Researcher: The target is an ACT domain-containing protein from unclassified Gemmatimonadota: MKQARTVTVRLEEELLTLGRACGVLRRHNLPIRDFAVVSNGHPGTWKLSCVIEAEDAALKGLVLQINNVIGVRETTVTPSFLSEVS

The starting nanobody, numbered sequentially, is: QVQLQESGGGLVQAGSSLRLACAATGSFDTVLFSGWYRQAPGKQRGMVAIIFGNGATIYADSVKGRFTISRDNAKNTVYLQMNSLKPEDTATYYCHAIDETPLGDGYRVRAYWGQGTQVTVSS

Modelled complex:
């Protein structure tokens, strides 16, 4: 079953690291919404956040590959609630 | 707080054996996998061997049949036995581990790397 999840990646503040993380996202080609990268109060790191709708196994595979990128420190995955527009 | 410490590197002749050890200090929650990566000058860091939580292993083609990864849970240590070493195996070897922690209705994955140990194989 596909579920929307908020994925937050903390990574070193380096464009090469960000580029490699985005490469993992591109190769997995999962639906992504609300993509953002910010300097969120942690010196020397960026926070990459997005909402991904995927099966649990596909999402776990993505998360593991992201955490193999040198410079990625951690990834949190939390539920996202979808509202119907009506 | 988890820290990874590699040991066992050194300078050896081609054909020799070495055994690398990666000892973890602190406590993991659930180790999804751990392993060894290596980086030669001018190259990207690449996978050498991985051991998963269930004991399954994966090896790079270039080391199959020569290297063996193993884990001693009592010592919280992962080993890489390296036999029939070649000059091409010369690199800095890094220990890597992936830990997963429950986080409410979700989870957190953390990546750990050791500082590296040098292996030099002379012809």
């Amino acid at each position: 079953m596909k579920q929307a999840r908020t994925v937050t990646v903390r990574l070193e503040e380096e464009l090469l690291t960000l580029g490699r993380a985005c490469g993992v996202l591109r190769r997995h080609n999962l639906p992504i919404r609300d993509f953002a990268v910010v300097s969120n109060g942690h010196p020397g790191t960026w926070k990459l956040s997005c909402v991904i709708e995927a099966e649990d196994a596909a999402l776990k595979g993505l998360v593991l590959q992201i955490n193999n990128v040198i410079g990625v420190r951690e990834t949190t995955v939390t539920p996202s609630f979808l509202s119907e527009v009506s | 707080q988890v820290q990874l410490q590699e040991s066992g590197g050194g300078l050896v002749q081609a054909g020799s054996s070495l055994r690398l050890a990666c000892a973890a200090t602190g406590s993991f929650d659930t180790v999804l996998f751990s392993g060894w990566y290596r980086q030669a000058p001018g190259k990207q860091r690449g996978m050498v061997a991985i051991i998963f939580g269930n004991g399954a292993t994966i090896y790079a083609d270039s080391v199959k049949g020569r290297f063996t990864i193993s884990r001693d849970n009592a010592k919280n240590t992962v080993y890489l036995q390296m036999n029939s070493l070649k000059p091409e195996d010369t690199a800095t070897y890094y220990c890597h581990a992936i830990d997963e922690t429950p986080l409410g209705d979700g989870y957190r994955v953390r990546a750990y790397w050791g500082q590296g140990t040098q292996v030099t194989v002379s012809s």

Modeller: Every structure and binding effect here is a computer prediction, not a measurement.

Researcher: True or false: with V109P and R110P in CDR3, the variant binds less tightly than the starting parent sequence.

Modeller: True, far less tightly by prediction, with no reliable placement. The binder's Val109 touches target Val63 and Asn67 and pairs backbones with Thr75, while its Arg110 forms a salt bridge with target Glu74. Prolines lack both amide hydrogen and charge, so they probably disrupt this pairing.

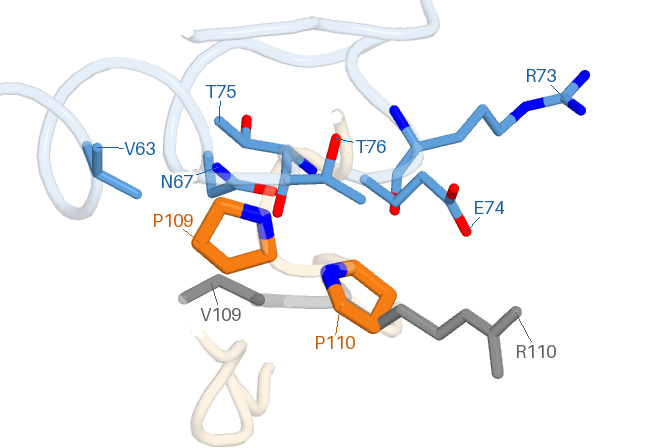
V109P and R110P overlaid on the parent pose near target Glu74 and Thr75, with old side chains gray, new ones orange and target residues blue. Here and below, any dashes link polar atoms that lie close in one sampled model; only those that persist from model to model count as bonds in the text.

Researcher: Can Y107W with A111F, also in CDR3, be regarded as beneficial?

Modeller: No, the pair is predicted to be strongly detrimental. Trp107 adds target Asp56 and Leu59 to tyrosine's contacts with Lys60 and Val77. Phe111 extends beyond alanine's partner, target Asn67, to Ile66 and Val72. But binder His96 loses its hydrogen bond to target Asn68, and Val109 leaves Asn67, so added bulk may displace neighbours.

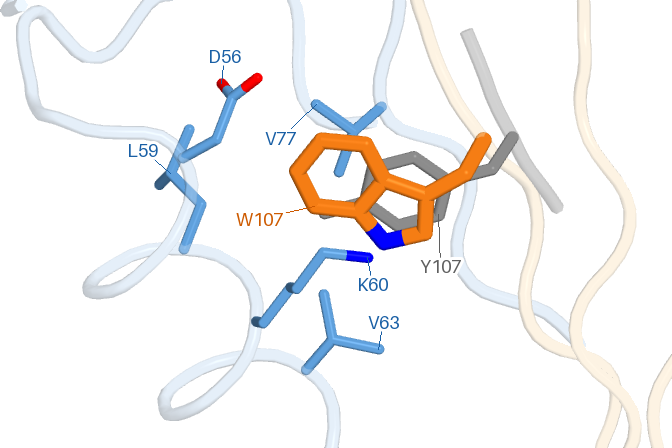
Y107W beside target Asp56, Leu59, Lys60 and Val77.

Researcher: Were CDR3 to carry G104P, D105P and A111R, how would the binder fare?

Modeller: Likely far worse than the parent sequence. Position 104 has no lasting contact either way, and 105 still touches target Pro79. Arg111 hydrogen-bonds to the target backbone at Asn67, Val69 and Val72, but the binder's His96 bond disappears. Either arginine's size or a stiffened loop could be responsible.

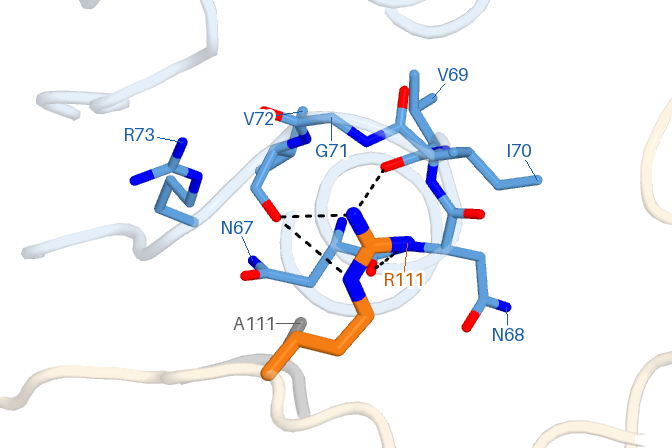
A111R beside target Asn67, Val69, Ile70 and Val72.

Researcher: Is the effect of L32D in CDR1 with Y107Q positive, negative or null?

Modeller: Strongly negative in the prediction, which finds no dependable binding arrangement. Binder Leu32 only grazes target Leu64, but aspartate puts a charge near that hydrophobic residue. Glutamine also removes the ring lying against target Lys60 and Val77.

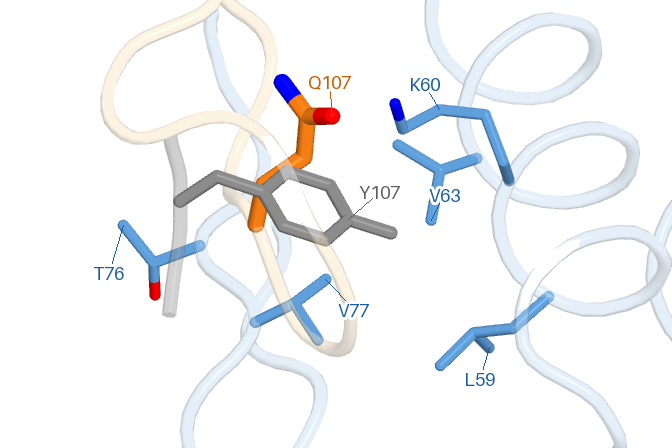
Y107Q overlaid on the parent pose near target Lys60 and Val77.

Researcher: Do F33T in CDR1, L103Q in CDR3 and Y107W improve complementarity?

Modeller: Yes, predicted binding improves, and this becomes the parent sequence. Trp107 again reaches target Asp56 and Leu59. Thr33, like phenylalanine, only skims target Leu64 and Asn68, and Gln103 loosens leucine's contact with Thr76. Binder Leu32 and Ile98 now settle against target Leu64, which may offset losing the His96 bond. No single edit can take the credit, but tryptophan is evidently tolerated.

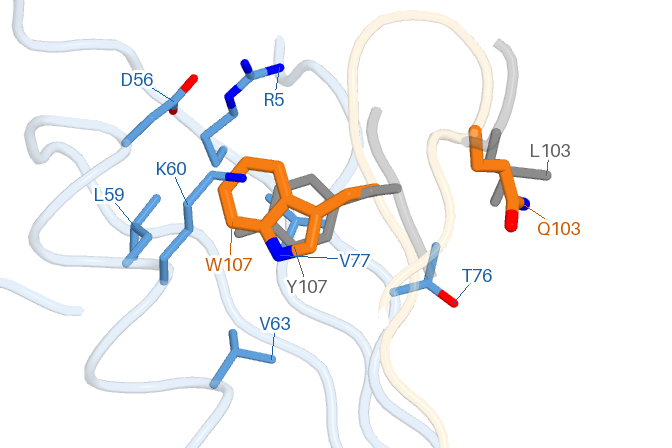
Y107W and L103Q beside target Leu59, Lys60, Thr76 and Val77.

Researcher: True or false: adding L32V and, in CDR3, I98F weakens binding.

Modeller: True, the predicted loss is large. The shorter Val32 nearly loses target Leu64. Phe98 keeps Leu64 and Asn67 but gives up isoleucine's contact with Asn68. This helical surface may need leucine's reach, or suit a branched side chain better than a ring.

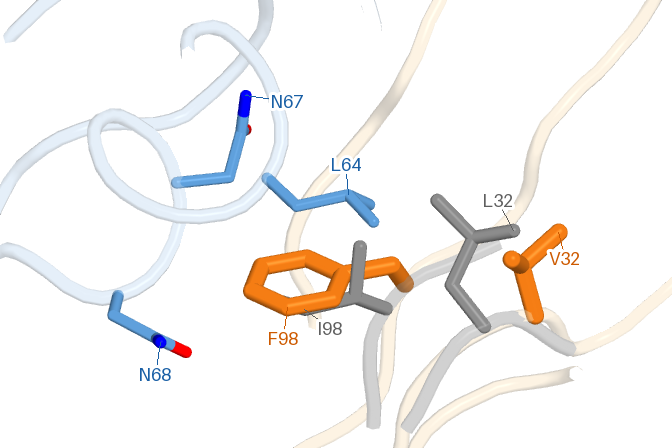
I98F and L32V beside target Leu64, Asn67 and Asn68.

Researcher: Can T33M with the CDR3 edit R108T be considered beneficial?

Modeller: Yes, it is predicted to be, and both edits enter the parent sequence. Met33 rests against target Leu64, which threonine hardly reaches. Thr108 trades arginine's contact with target Glu74 for a hydrogen bond to Thr76, and binder His96 regains Asn68. Both substitutions plausibly help: a longer nonpolar chain at the helix and a short hydroxyl-bearing one at the strand.

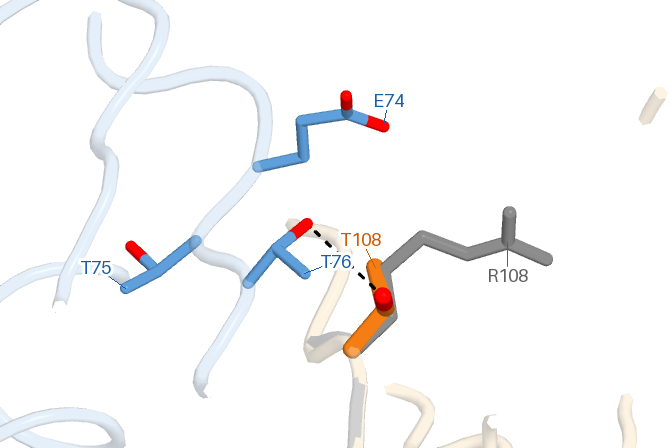
R108T beside target Glu74, Thr75 and Thr76.

Researcher: Were the binder to carry I98S and T108I, how would it fare?

Modeller: Likely worse than the parent sequence. Ser98 loses target Leu64 and only brushes Asn67 and Asn68. Ile108 touches target Glu74 and Thr76 but has no hydroxyl for the hydrogen bond. Either loss could matter.

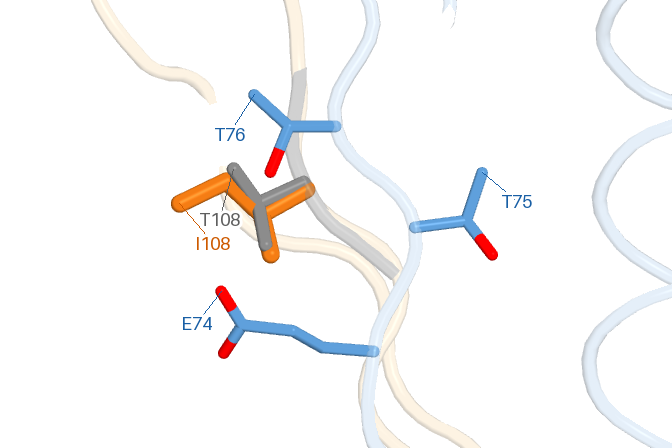
T108I beside target Glu74, Thr75 and Thr76.

Researcher: Is the effect of L32P with R110N positive, negative or null?

Modeller: Negative, as modelled. Pro32 still touches target Leu64, but the short, neutral Asn110 makes only glancing contact with target Arg73 and Glu74. The missing salt bridge is the likelier cause.

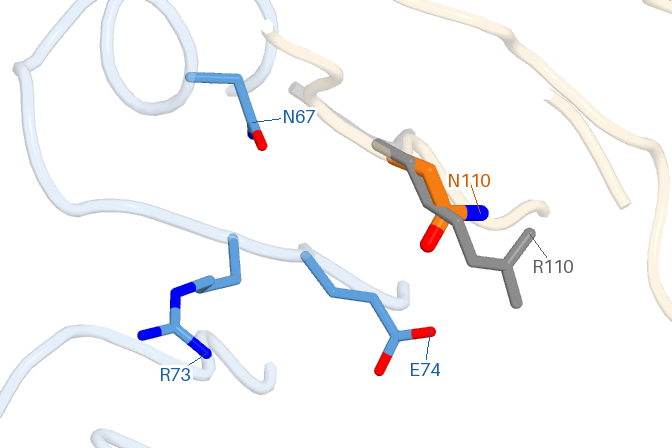
R110N beside target Asn67, Arg73 and Glu74.

Researcher: Do H96Q, W107Y and R110P, all in CDR3, improve the fit?

Modeller: No, predicted binding worsens sharply, and the binder's position becomes uncertain. The edits replace the histidine bonded to target Asn68, shrink the ring beside Lys60 and remove the salt bridge to Glu74. Since the starting design accommodates Tyr107, suspicion falls on the other two, especially proline within the strand-pairing stretch.

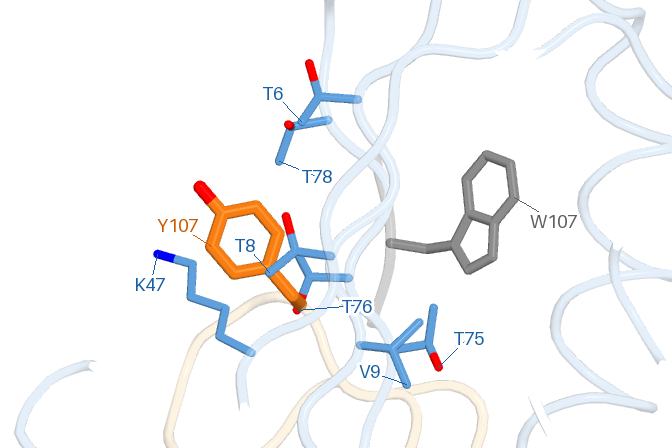
W107Y overlaid on the parent pose, with target Thr75, Thr76 and Thr78 among the residues drawn.

Researcher: True or false: the variant with W107Y and A111P binds less tightly than the parent sequence.

Modeller: False; it is predicted to bind more tightly and becomes the parent sequence. Tyr107 gives up target Asp56 and Leu59 but keeps Lys60 and Val77. Pro111 loses alanine's backbone hydrogen bond to target Arg73, yet nestles against Arg73 and Asn67, while binder Thr108 gains contact with Glu74. The contacts alone don't explain the gain; proline may help hold the loop in its bound shape.

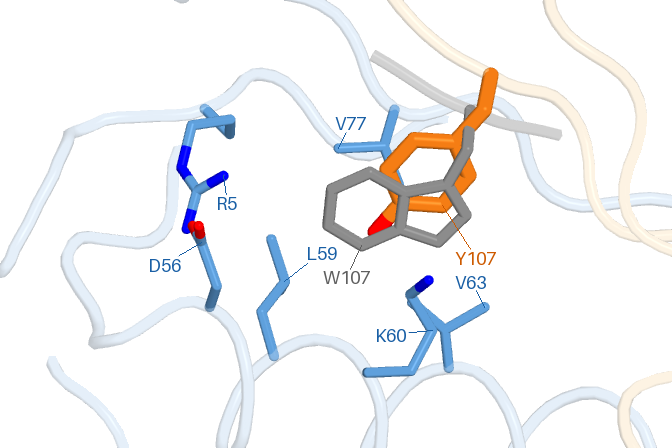
W107Y beside target Asp56, Leu59, Lys60 and Val77.

Researcher: Can R110A with P111Y be regarded as beneficial?

Modeller: No, it is computed to be very detrimental. Ala110 forfeits the salt bridge to target Glu74. Tyr111 reaches widely, hydrogen-bonding to target Thr75 and the Val63 backbone, but binder His96, Ile98 and Val109 each lose a contact with the helix. The ring may wedge them away.

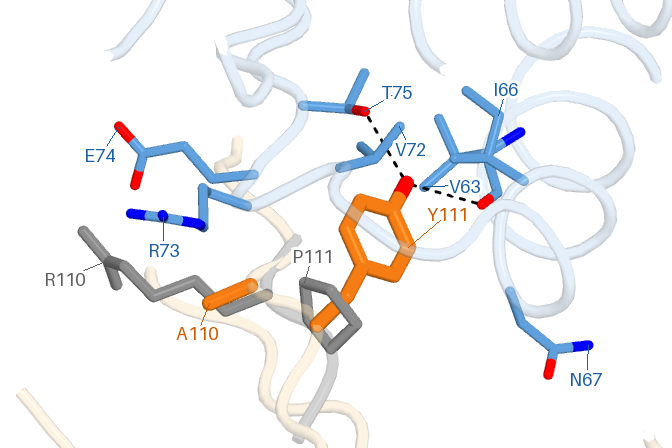
P111Y and R110A beside target Val63, Asn67, Glu74 and Thr75.

Researcher: How would a binder carrying D105S and Y107T fare?

Modeller: Likely worse than the parent sequence. Ser105 touches target Pro79 as aspartate does. Thr107 keeps the backbone bond to target Val77 but loses the side-chain contacts with Lys60 and Val77, suggesting that the ring matters beyond strand pairing.

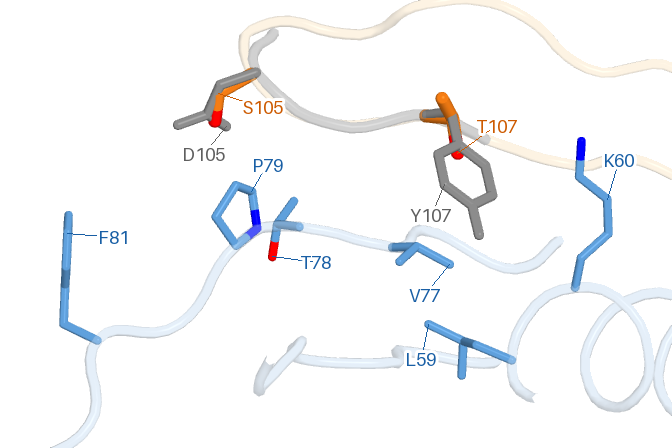
Y107T and D105S beside target Lys60, Val77 and Pro79.

Researcher: Is the effect of D105N with neighbouring G106S positive, negative or null?

Modeller: About null in the prediction, so the parent sequence stays. Asn105 retains target Pro79, and Ser106 meets Thr78, which glycine only skirts. The binder's negative charge at 105 seems dispensable.

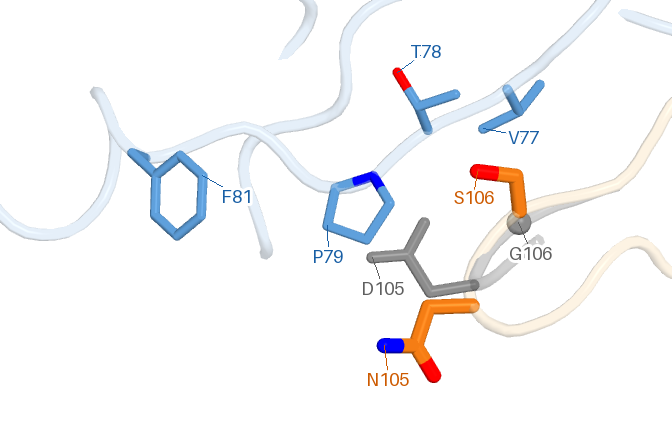
G106S and D105N beside target Thr78 and Pro79.

Researcher: Do T108N, R110D and P111Y improve complementarity?

Modeller: No, modelled binding is much worse, and the binder adopts another pose. Positions 108 and 110 lose their hold on target Thr76 and Glu74, while Tyr111 ends up at target Leu16. In the original arrangement Asp110 would face Glu74, and those like charges would probably repel.

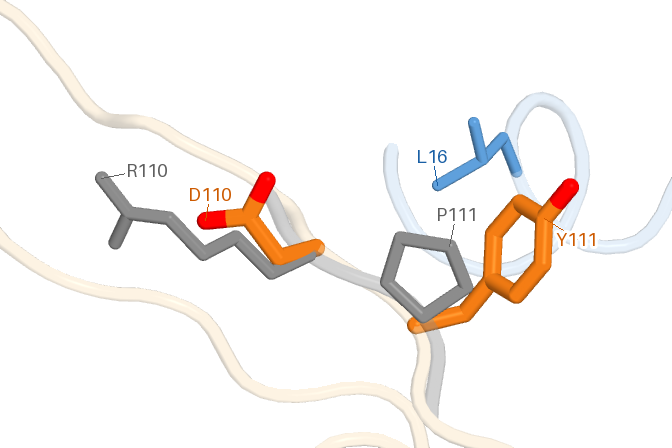
P111Y and R110D with the old binder overlaid on the new pose, near target Leu16.

Researcher: True or false: D105N, Y107N and P111N together weaken binding.

Modeller: True, greatly, by prediction. Asn105 swaps target Pro79 for a backbone bond to Ser80, and Asn111 hydrogen-bonds to Asn67, Val72 and Arg73. However, Asn107 retains only its backbone bond, and binder Glu100 loses its salt bridge to target Lys60. New polar bonds, which must compete with water, apparently don't repay these losses.

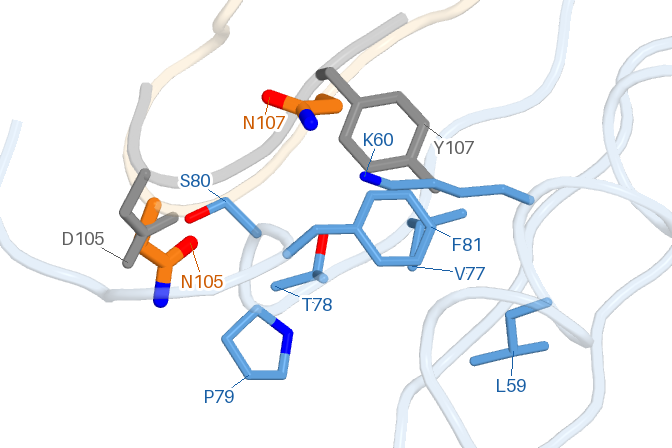
Y107N and D105N beside target Lys60, Val77, Pro79 and Ser80.

Researcher: Can T108R with P111K be considered beneficial?

Modeller: No, it is expected to be highly detrimental. Arg108 keeps target Glu74 but drops the Thr76 bond. Lys111 bonds to the target backbone at Asn67, Val69 and Val72, while binder Arg45, His96 and Ile98 lose Ile70, Asn68 and Leu64 respectively. Again, a long side chain at 111 may push its neighbours off.

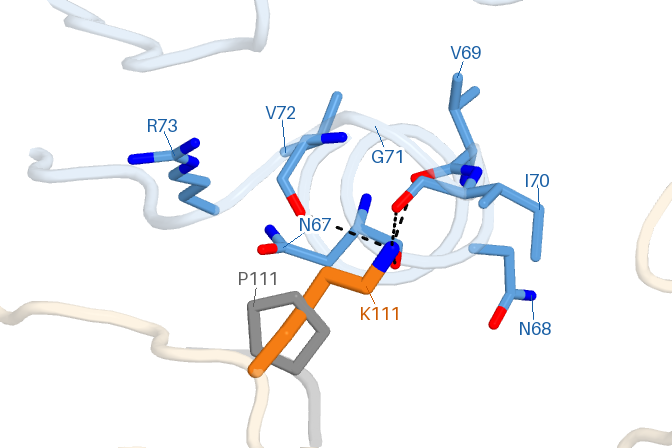
P111K beside target Asn67, Val69, Ile70 and Val72.

Researcher: Were the binder to carry I98V and Y107R, how would it fare?

Modeller: Likely worse than the parent sequence. Val98 preserves contact with target Leu64 and Asn67, but Arg107 keeps only the backbone bond to Val77. Binder Glu100 loses target Lys60, and Trp113 loses Ile70. Replacing the ring with a positive charge beside Lys60 is the more plausible cause.

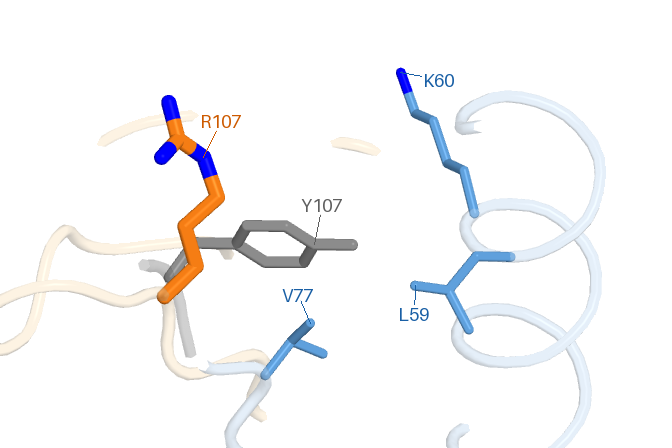
Y107R beside target Leu59, Lys60 and Val77.

Researcher: Which design comes out best overall?

Modeller: The one carrying F33M, L103Q, R108T and A111P relative to the start, with Tyr107 restored. It is predicted to bind far better than the starting design, through a confidently modelled interface: QVQLQESGGGLVQAGSSLRLACAATGSFDTVLMSGWYRQAPGKQRGMVAIIFGNGATIYADSVKGRFTISRDNAKNTVYLQMNSLKPEDTATYYCHAIDETPQGDGYTVRPYWGQGTQVTVSS

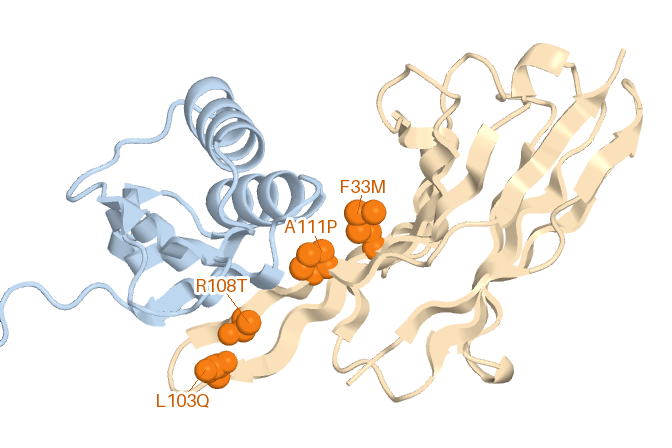
The whole final complex, target pale blue and binder pale orange, with side chains that differ from the start as orange spheres.

Researcher: What does this target want from a binder?

Modeller: The predictions favor a CDR3 that pairs along the target's strand, with backbone bonds from binder 107 to Val77 and from 109 to Thr75. Along that stretch they favor an aromatic ring at 107 against target Lys60 and Val77, threonine at 108 bonding to Thr76, valine at 109 against Val63 and Asn67, arginine at 110 opposite Glu74, and compact proline at 111.

On the target's helix, the preferred design sets aliphatic binder residues Leu32 and Ile98 against Leu64, His96 against Asn68, and Glu100 against Lys60. Framework Arg45 and Trp113 cover target Ile70, while binder 105 and 106 appear tolerant of small polar residues.

The predictions disfavor proline in the 109–110 stretch, losing the positive charge at 110, nonaromatic residues at 107, and large or polar residues at 111, however many contacts they add. Because the edits come in combinations, each of these preferences is an inference.